# Fitting an antibody Fv to a MIP18 family-like protein

The surface covered by the antibody was a largely helical patch on the MIP18 family-like domain-containing protein of *Methylobacterium nodulans*. It mixed hydrophobic and charged side chains and extended into adjoining loops.

Target sequence: MKRKSKTRTEIADILLQHIRRVPGGEHIRGIRIGPRTDVTVLPSFVIDVDAQAGDEANTAVDAIRRMIPILYEIYDVKNFAVH

Starting Fv: VH: QVQLQQPGAELVKPGASVKLSCKASGYTLTNVYMHWVKQRPGRGLEWIGRIIPDFGIAAYNEKFKSKATLTVDKPSSTAYMALSSLTSADSAVYYCAREIFLLPDNAMYWGQGTTLTVSS VL: QAVVTQESALTTSPGETVTLTCRSSTGAITTSNDVNWVQEKPDHLFTGLIGGTSNRVPGVPARFSGSLIGDKAALTITGGQTEDEAIYFCALELGSSMVFGGGTKLTVL

Predicted complex (target, then binder):
Amino acid sequence: MKRKSKTRTEIADILLQHIRRVPGGEHIRGIRIGPRTDVTVLPSFVIDVDAQAGDEANTAVDAIRRMIPILYEIYDVKNFAVH
Amino acid sequence: QVQLQQPGAELVKPGASVKLSCKASGYTLTNVYMHWVKQRPGRGLEWIGRIIPDFGIAAYNEKFKSKATLTVDKPSSTAYMALSSLTSADSAVYYCAREIFLLPDNAMYWGQGTTLTVSS
Amino acid sequence: QAVVTQESALTTSPGETVTLTCRSSTGAITTSNDVNWVQEKPDHLFTGLIGGTSNRVPGVPARFSGSLIGDKAALTITGGQTEDEAIYFCALELGSSMVFGGGTKLTVL
């Protein structure tokens, strides 16, 4: 089965859209996804959280960590920059 | 196709608790929200909450936070809603509805509903 | 408490185009809000029509379309048919919550 291609930026946009539905998702300001070192490894990522969120963002942060593998199964995510 | 199977009716006494079921057939509960909705005559639809079965994360309408608890049994592809401290105001039809997420089409598929009657 | 408002009733005829609207008390409905449209037919038969504001559910006839018009979400039925006589609800995503409108009863004469 051929998966639709997405960039890492497009995956981050999908995550931000869907995280609004999770408790504490309003505290997520941005998500940046790094390249994978190989196709069997999940990417590194940085989640930008509103400084005043405290523990209120914890559920949303956990959800993002768990959504990333699902998105990488659904989509063929481009790993590297073109020169 | 995807079917959501709900019992047609439940009869319970005031003060009791009930656990309503919603079984998905022909589909696993991955990449979805499972919503629960209340319908009373003349009162339209009220959203109770939703659960992400993969994560066990639920969001609730504030009105129902002390009334409803959403859970999932992933091996049986069955979602549950427990309702506590039942009163006549809880008599209604309760629907489960599956919404696909993380895909370009956010399709919703509804169960047939369970008629809950709370009566002495 | 957010209130989602729909026309209470609309009447159309077979072959006519009709547009149902969905308005939020919290402000304009934008591309940052997801809107679902759901059809209710007799005996509590609920069918999802539109998800994500404009995405037609697979198997739903092409005459149904979802869009944003001004500050509102809209469901347009192009060339309505007698079987489209039903109650139509919008459901608006607001943060981690969803809010249903009161429903529009569509009569097709």

Every structure and binding outcome described here was predicted by computer, not measured. Antibody residues are labelled HC (heavy chain) or LC (light chain), and all others belong to the target. Numbering is sequential along each chain. A script chose the substitutions, and each design was built from and compared with the running best.

## 1. LC p.Asp34Asn

With LC p.Asp34Asn in CDR-L1, computed binding stayed about level. The aspartate had formed a salt bridge with target Arg21, whereas the neutral amide only grazed Gln17 and Arg21. This bridge therefore appeared dispensable. The starting Fv remained the running best.

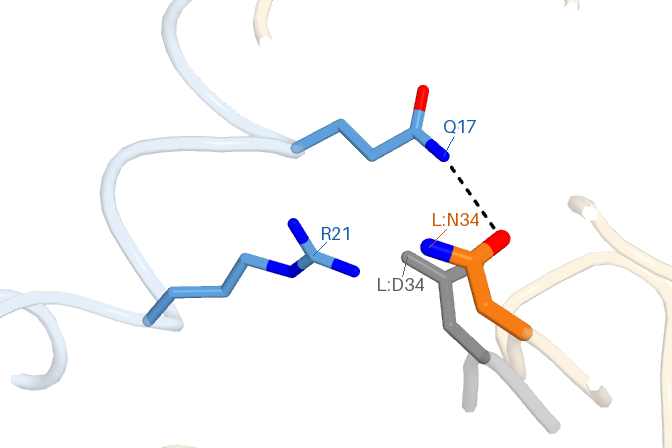
LC p.Asp34Asn beside target Gln17 and Arg21, with the old side chain gray, the new one orange and target residues blue. Only one of the repeated predictions is pictured each time, with dashes for its possible hydrogen bonds; the text goes by what most predictions agree on, which may be fewer bonds.

## 2. HC p.Arg50Glu/p.Ile57Ser/p.Ala58Phe

The CDR-H2 substitutions HC p.Arg50Glu/p.Ile57Ser/p.Ala58Phe sent computed binding sharply down. HC Arg50 had hydrogen-bonded to the backbone of target Arg21 despite their like charges, HC Ile57 had rested against Thr59 and Ala63, and HC Ala58 had brushed Pro23. The variant could not be placed reliably, and the effects of reversed charge, a smaller side chain and added bulk could not be separated.

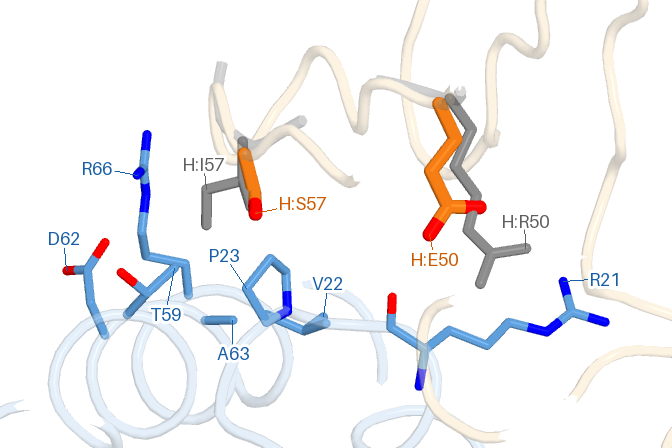
HC p.Arg50Glu/p.Ile57Ser, overlaid on the earlier pose, near target Arg21, Pro23, Thr59 and Ala63.

## 3. HC p.Tyr33Phe/LC p.Gly95Glu/p.Ser96Asp

Computed binding went far down with HC p.Tyr33Phe/LC p.Gly95Glu/p.Ser96Asp. In CDR-H1, HC Tyr33 had lain against target Arg21. In CDR-L3, LC Gly95 had skimmed Arg20 and Arg21, and LC Ser96 had shared a backbone hydrogen bond with Arg20. Acids might seem suited to these arginines, but no dependable complex emerged to show why the combination fared poorly.

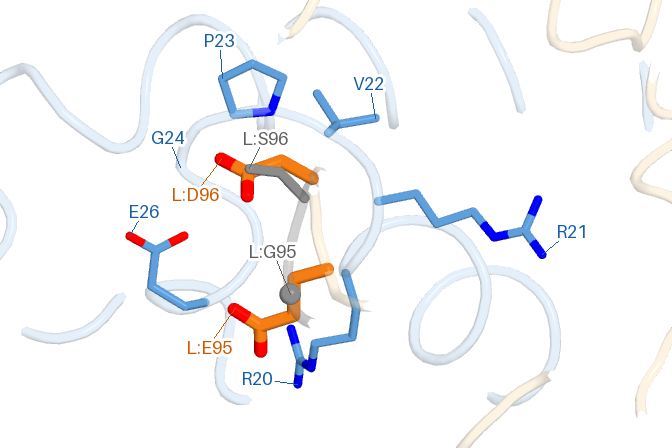
LC p.Gly95Glu/p.Ser96Asp, superimposed on the earlier pose, near target Arg20, Arg21 and Glu26.

## 4. HC p.Leu103Ser

HC p.Leu103Ser in CDR-H3 left computed binding essentially unchanged and was not kept. Leucine had leaned on target Ile74, while the small, polar serine made no lasting contact. That hydrophobic pairing apparently contributed little.

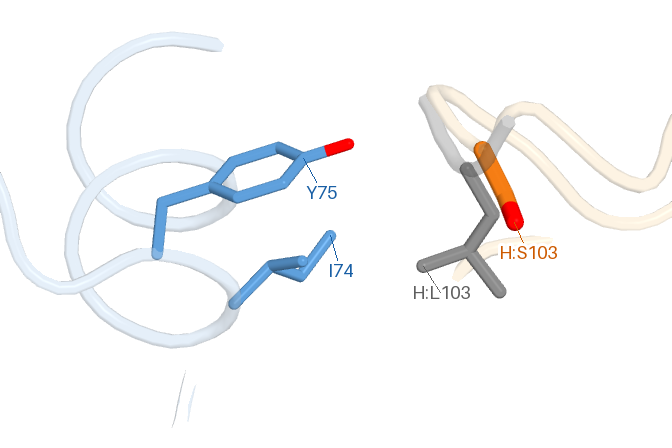
HC p.Leu103Ser near target Ile74 and Tyr75.

## 5. HC p.Asn106Met

Computed binding held roughly steady after HC p.Asn106Met in CDR-H3. Asparagine had only brushed target Arg21, and the longer, nonpolar methionine settled against His18. The new contact brought no clear benefit, so the running best stood.

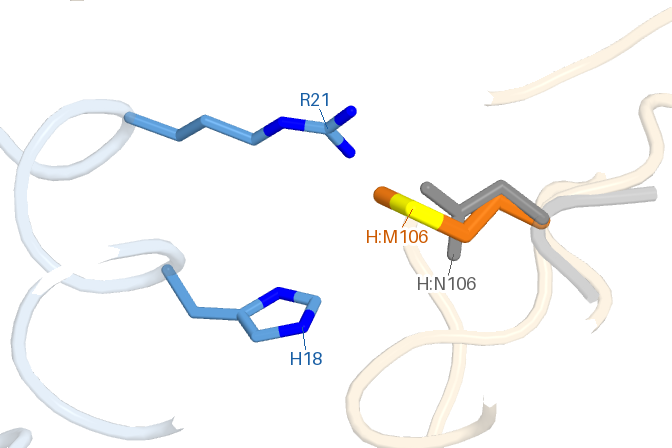
HC p.Asn106Met beside target His18 and Arg21.

## 6. HC p.Asn31Arg/LC p.Gly95Asn

With HC p.Asn31Arg/LC p.Gly95Asn, computed binding went up, giving a new running best. HC Asn31 in CDR-H1 had scarcely reached target Ile70 and Ile74. Arginine, with its long stem and charged tip, lay against Ile70 and formed a salt bridge with Glu73. LC Asn95 merely grazed Arg20. The arginine was the likelier contributor, although neither substitution was tested alone.

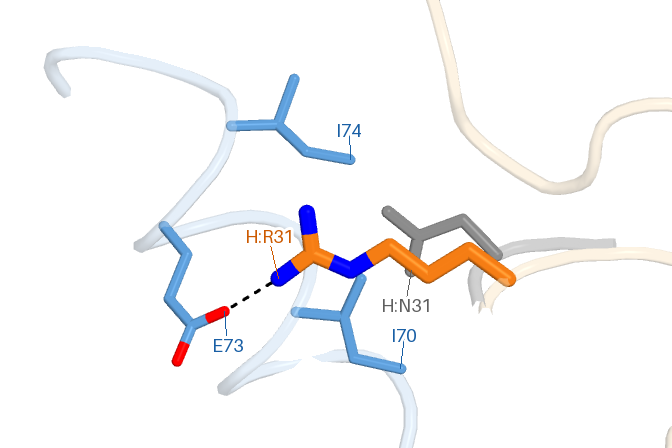
HC p.Asn31Arg with target Ile70, Glu73 and Ile74.

## 7. HC p.Phe55Tyr/LC p.Ser96Asp

The pair HC p.Phe55Tyr/LC p.Ser96Asp drove computed binding steeply down. HC Phe55 in CDR-H2 had nestled against target Arg66, Met67 and Ile70, and LC Ser96 against Arg21. A hydroxyl at the former site or a charge at the latter might have been costly to bury, but the predicted arrangement was too uncertain to tell. LC Asp96 had also appeared in design 3, making it a suspect.

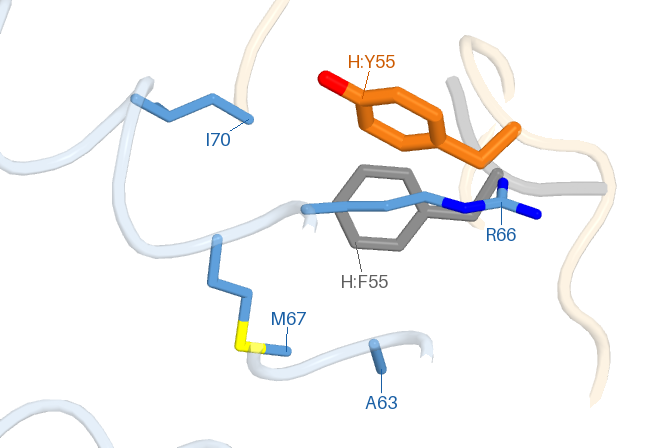
HC p.Phe55Tyr, overlaid on the earlier pose, with target Ala63, Arg66, Met67 and Ile70.

## 8. HC p.Ile100Leu/LC p.Asp34Ser/p.Asn95Gly

Computed binding went up with HC p.Ile100Leu/LC p.Asp34Ser/p.Asn95Gly, and all three were carried forward. HC position 100 in CDR-H3 had no persistent target contact before or after. LC Ser34 gave up the salt bridge to target Arg21, and the restored LC Gly95 lightly touched Arg20 and Arg21. These contacts did not explain the gain.

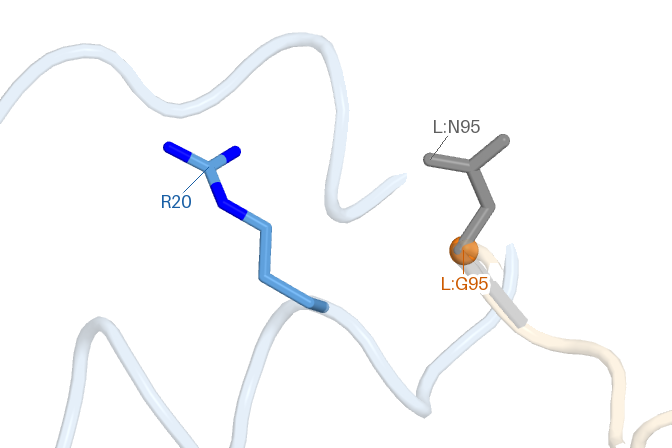
LC p.Asn95Gly near target Arg20.

## 9. HC p.Tyr33Phe/p.Pro104Glu/LC p.Ser96Arg

HC p.Tyr33Phe/p.Pro104Glu/LC p.Ser96Arg brought computed binding down. HC Phe33 still met target Arg21, and LC Arg96 kept the serine's contacts while adding Pro23. In CDR-H3, HC Glu104 formed salt bridges with Lys4 and Lys6, where proline had grazed Tyr75. Elsewhere, HC Ile57 reached Pro23 and HC Phe55 left Ala63. Losing the tyrosine hydroxyl or the proline's rigidity may have outweighed the added contacts.

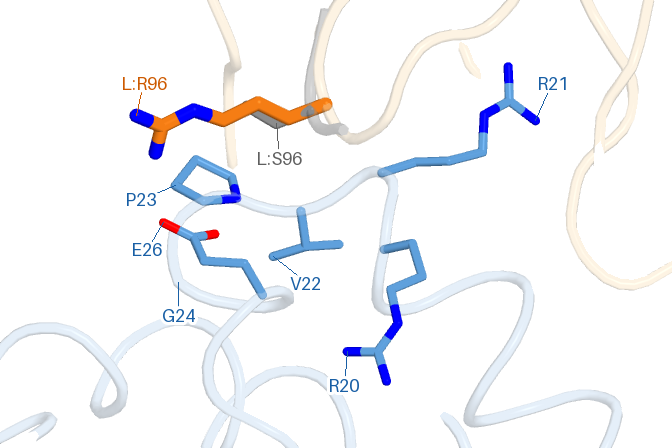
LC p.Ser96Arg near target Arg20, Arg21, Val22 and Pro23.

## 10. HC p.Tyr33Gln

After HC p.Tyr33Gln alone, computed binding went down. Glutamine still lay against target Arg21, while HC Ile57 gained contact with Val22 and HC Phe55 lost Ala63. A flexible amide probably supported the arginine less well than the flat tyrosine ring had.

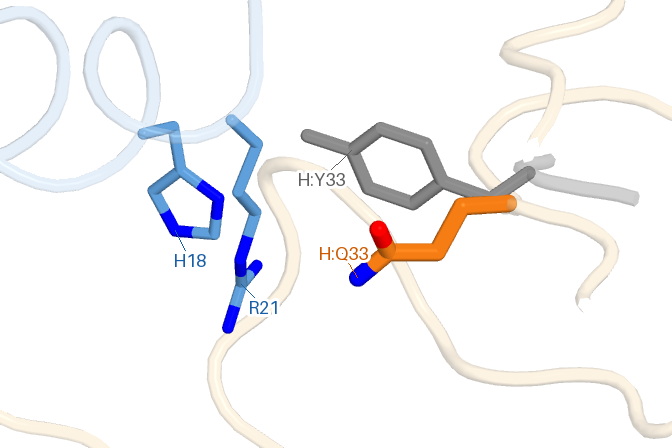
HC p.Tyr33Gln beside target His18 and Arg21.

## 11. HC p.Phe55Ile

HC p.Phe55Ile moved computed binding up, and this design became the running best. Isoleucine retained contact with target Ala63 and Arg66, including the backbone hydrogen bond to Arg66, but gave up Met67 and Ile70. Meanwhile, HC Tyr33 reached His18, HC Asp54 met Ile70, and HC Leu102 gained a backbone hydrogen bond to Tyr75. The smaller hydrophobic residue may have let the surrounding loops settle more closely.

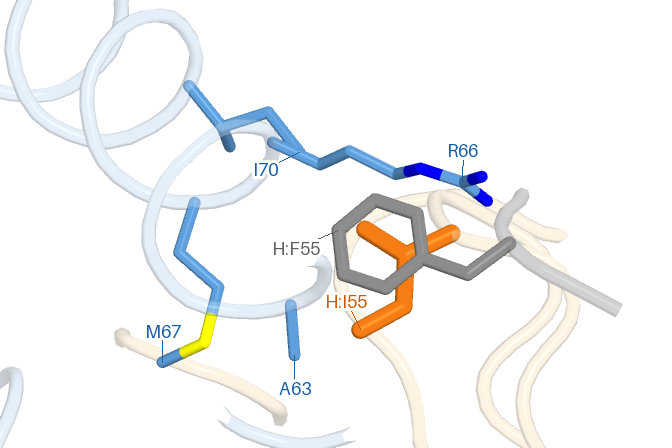
HC p.Phe55Ile with target Ala63, Arg66, Met67 and Ile70.

## 12. HC p.Arg50Leu/p.Leu102Ile/LC p.Glu93Ser

Computed binding went down markedly with HC p.Arg50Leu/p.Leu102Ile/LC p.Glu93Ser. HC Leu50 still touched target Arg21 but lacked the hydrogen bond to its backbone, and LC Ser93 in CDR-L3 lost the salt bridge to it. HC Leu102 in CDR-H3 had sat among His18, Met67, Ile70 and Leu71, with backbone hydrogen bonds to His18 and Tyr75; the β-branched isoleucine only skimmed Ile74 and Tyr75. HC Leu103 and LC Ser96 also lost packing. Both polar and hydrophobic regions suffered, so no single substitution could be blamed.

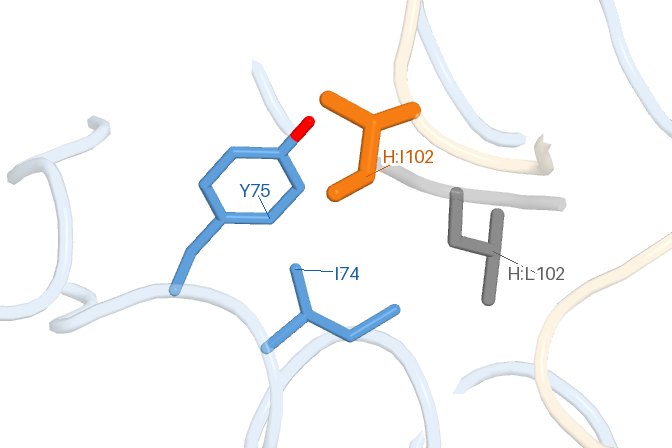
HC p.Leu102Ile near target Ile74 and Tyr75, with the old binder overlaid on the new pose.

## 13. HC p.Leu102Met/p.Leu103Tyr/LC p.Met98Glu

The combination HC p.Leu102Met/p.Leu103Tyr/LC p.Met98Glu took computed binding down. HC Met102 rested on target Ile74 instead of the leucine's hydrophobic site, and HC Tyr103 found no stable partner. In CDR-L3, LC Glu98 turned a faint contact with Arg21 into a salt bridge. Among other shifts, HC Ile55 gained Met67 and HC Arg31 lost Ile70. The new bridge apparently could not compensate for the lost packing.

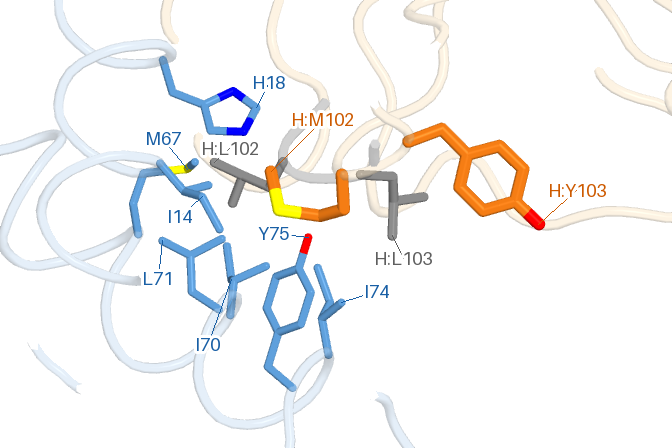
HC p.Leu102Met/p.Leu103Tyr with target His18, Met67, Ile70, Leu71 and Ile74.

## 14. HC p.Arg31Leu/LC p.Glu93Gln/p.Ser96Arg

With HC p.Arg31Leu/LC p.Glu93Gln/p.Ser96Arg, computed binding went far down. The first two substitutions removed the charges that had paired with target Glu73 and Arg21, respectively. The third put a positive charge where serine had adjoined Arg20 and Arg21. Poorer charge matching was a plausible cause, though no trustworthy complex was available to check it.

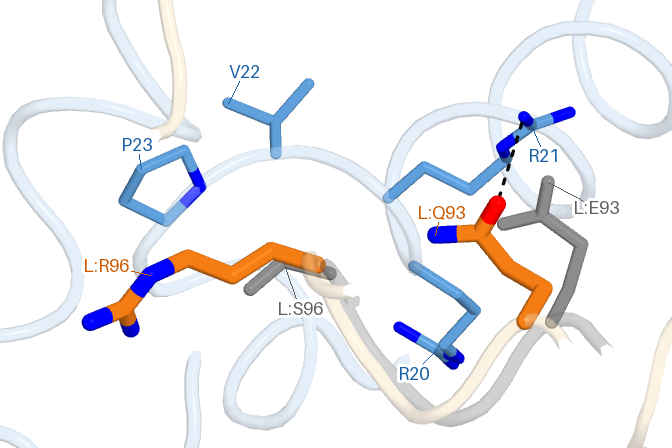
LC p.Glu93Gln/p.Ser96Arg near target Arg20, Arg21, Val22 and Pro23.

## 15. HC p.Glu99Gln

The single CDR-H3 substitution HC p.Glu99Gln sent computed binding sharply down. Glutamate had formed a salt bridge with target Arg21, whereas glutamine, similar in size but neutral, held no consistent contact. HC Arg50 also lost its hydrogen bond to Arg21, and LC Ser96 its contact with Val22. Unlike the charge at LC position 34, this one seemed to organize the surrounding interface.

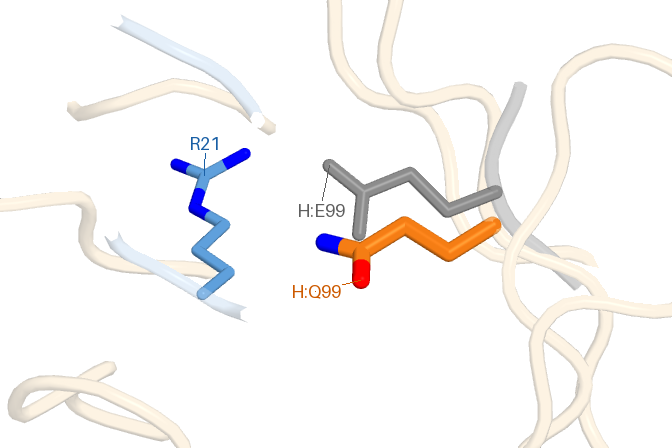
HC p.Glu99Gln beside target Arg21.

## 16. HC p.Arg31Trp/p.Phe101Trp

Computed binding went steeply down after HC p.Arg31Trp/p.Phe101Trp. HC Trp31 lay against target Leu71 and Ile74 but forfeited the salt bridge to Glu73. In CDR-H3, HC Trp101 kept the phenylalanine's contacts with His18 and Met67 and added hydrogen bonding to His18, while HC Leu102 lost its hold on both residues. The bulky indoles may have displaced that leucine.

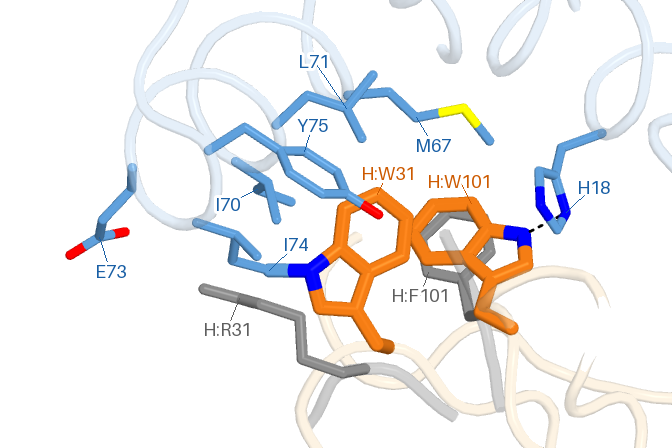
HC p.Arg31Trp/p.Phe101Trp with target His18, Met67, Leu71, Glu73 and Ile74.

## The final design

Design 11 was the best overall, with computed binding far above that of the starting Fv. It carried HC p.Asn31Arg/p.Phe55Ile/p.Ile100Leu and LC p.Asp34Ser, with LC position 95 back at glycine, and its interface was predicted with confidence.

Final Fv: VH: QVQLQQPGAELVKPGASVKLSCKASGYTLTRVYMHWVKQRPGRGLEWIGRIIPDIGIAAYNEKFKSKATLTVDKPSSTAYMALSSLTSADSAVYYCARELFLLPDNAMYWGQGTTLTVSS VL: QAVVTQESALTTSPGETVTLTCRSSTGAITTSNSVNWVQEKPDHLFTGLIGGTSNRVPGVPARFSGSLIGDKAALTITGGQTEDEAIYFCALELGSSMVFGGGTKLTVL

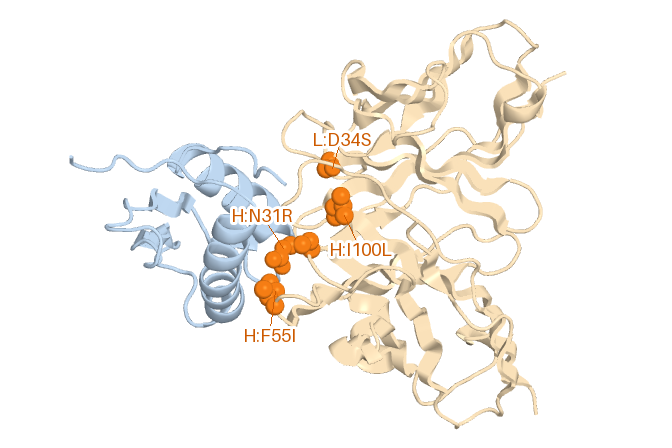
The whole final complex, with the target pale blue, the binder pale orange and side chains that differ from the start as orange spheres.

## What the target asked of a binder

Around target Arg21, the predictions favored well-placed acids, most clearly HC Glu99, together with a tyrosine at HC position 33. LC Glu93 and the hydrogen-bonding HC Arg50 and LC Ser96 also seemed worth preserving, although they were changed only in combinations.

Along the helices, the favored arrangement placed HC Phe101 against His18 and Met67, and HC Leu102 among those residues, Ile70 and Leu71. A compact hydrophobic HC Ile55 sat by Ala63 and Arg66, and a long, positive HC Arg31 reached Glu73. Neither the acid at LC position 34 nor the leucine at HC position 103 appeared necessary.

The predictions argued against neutralizing HC Glu99 or replacing HC Tyr33 with glutamine. Less directly, they disfavored charged residues at LC position 96, paired tryptophans at HC positions 31 and 101, and new polar contacts gained at the expense of the packing around HC Leu102.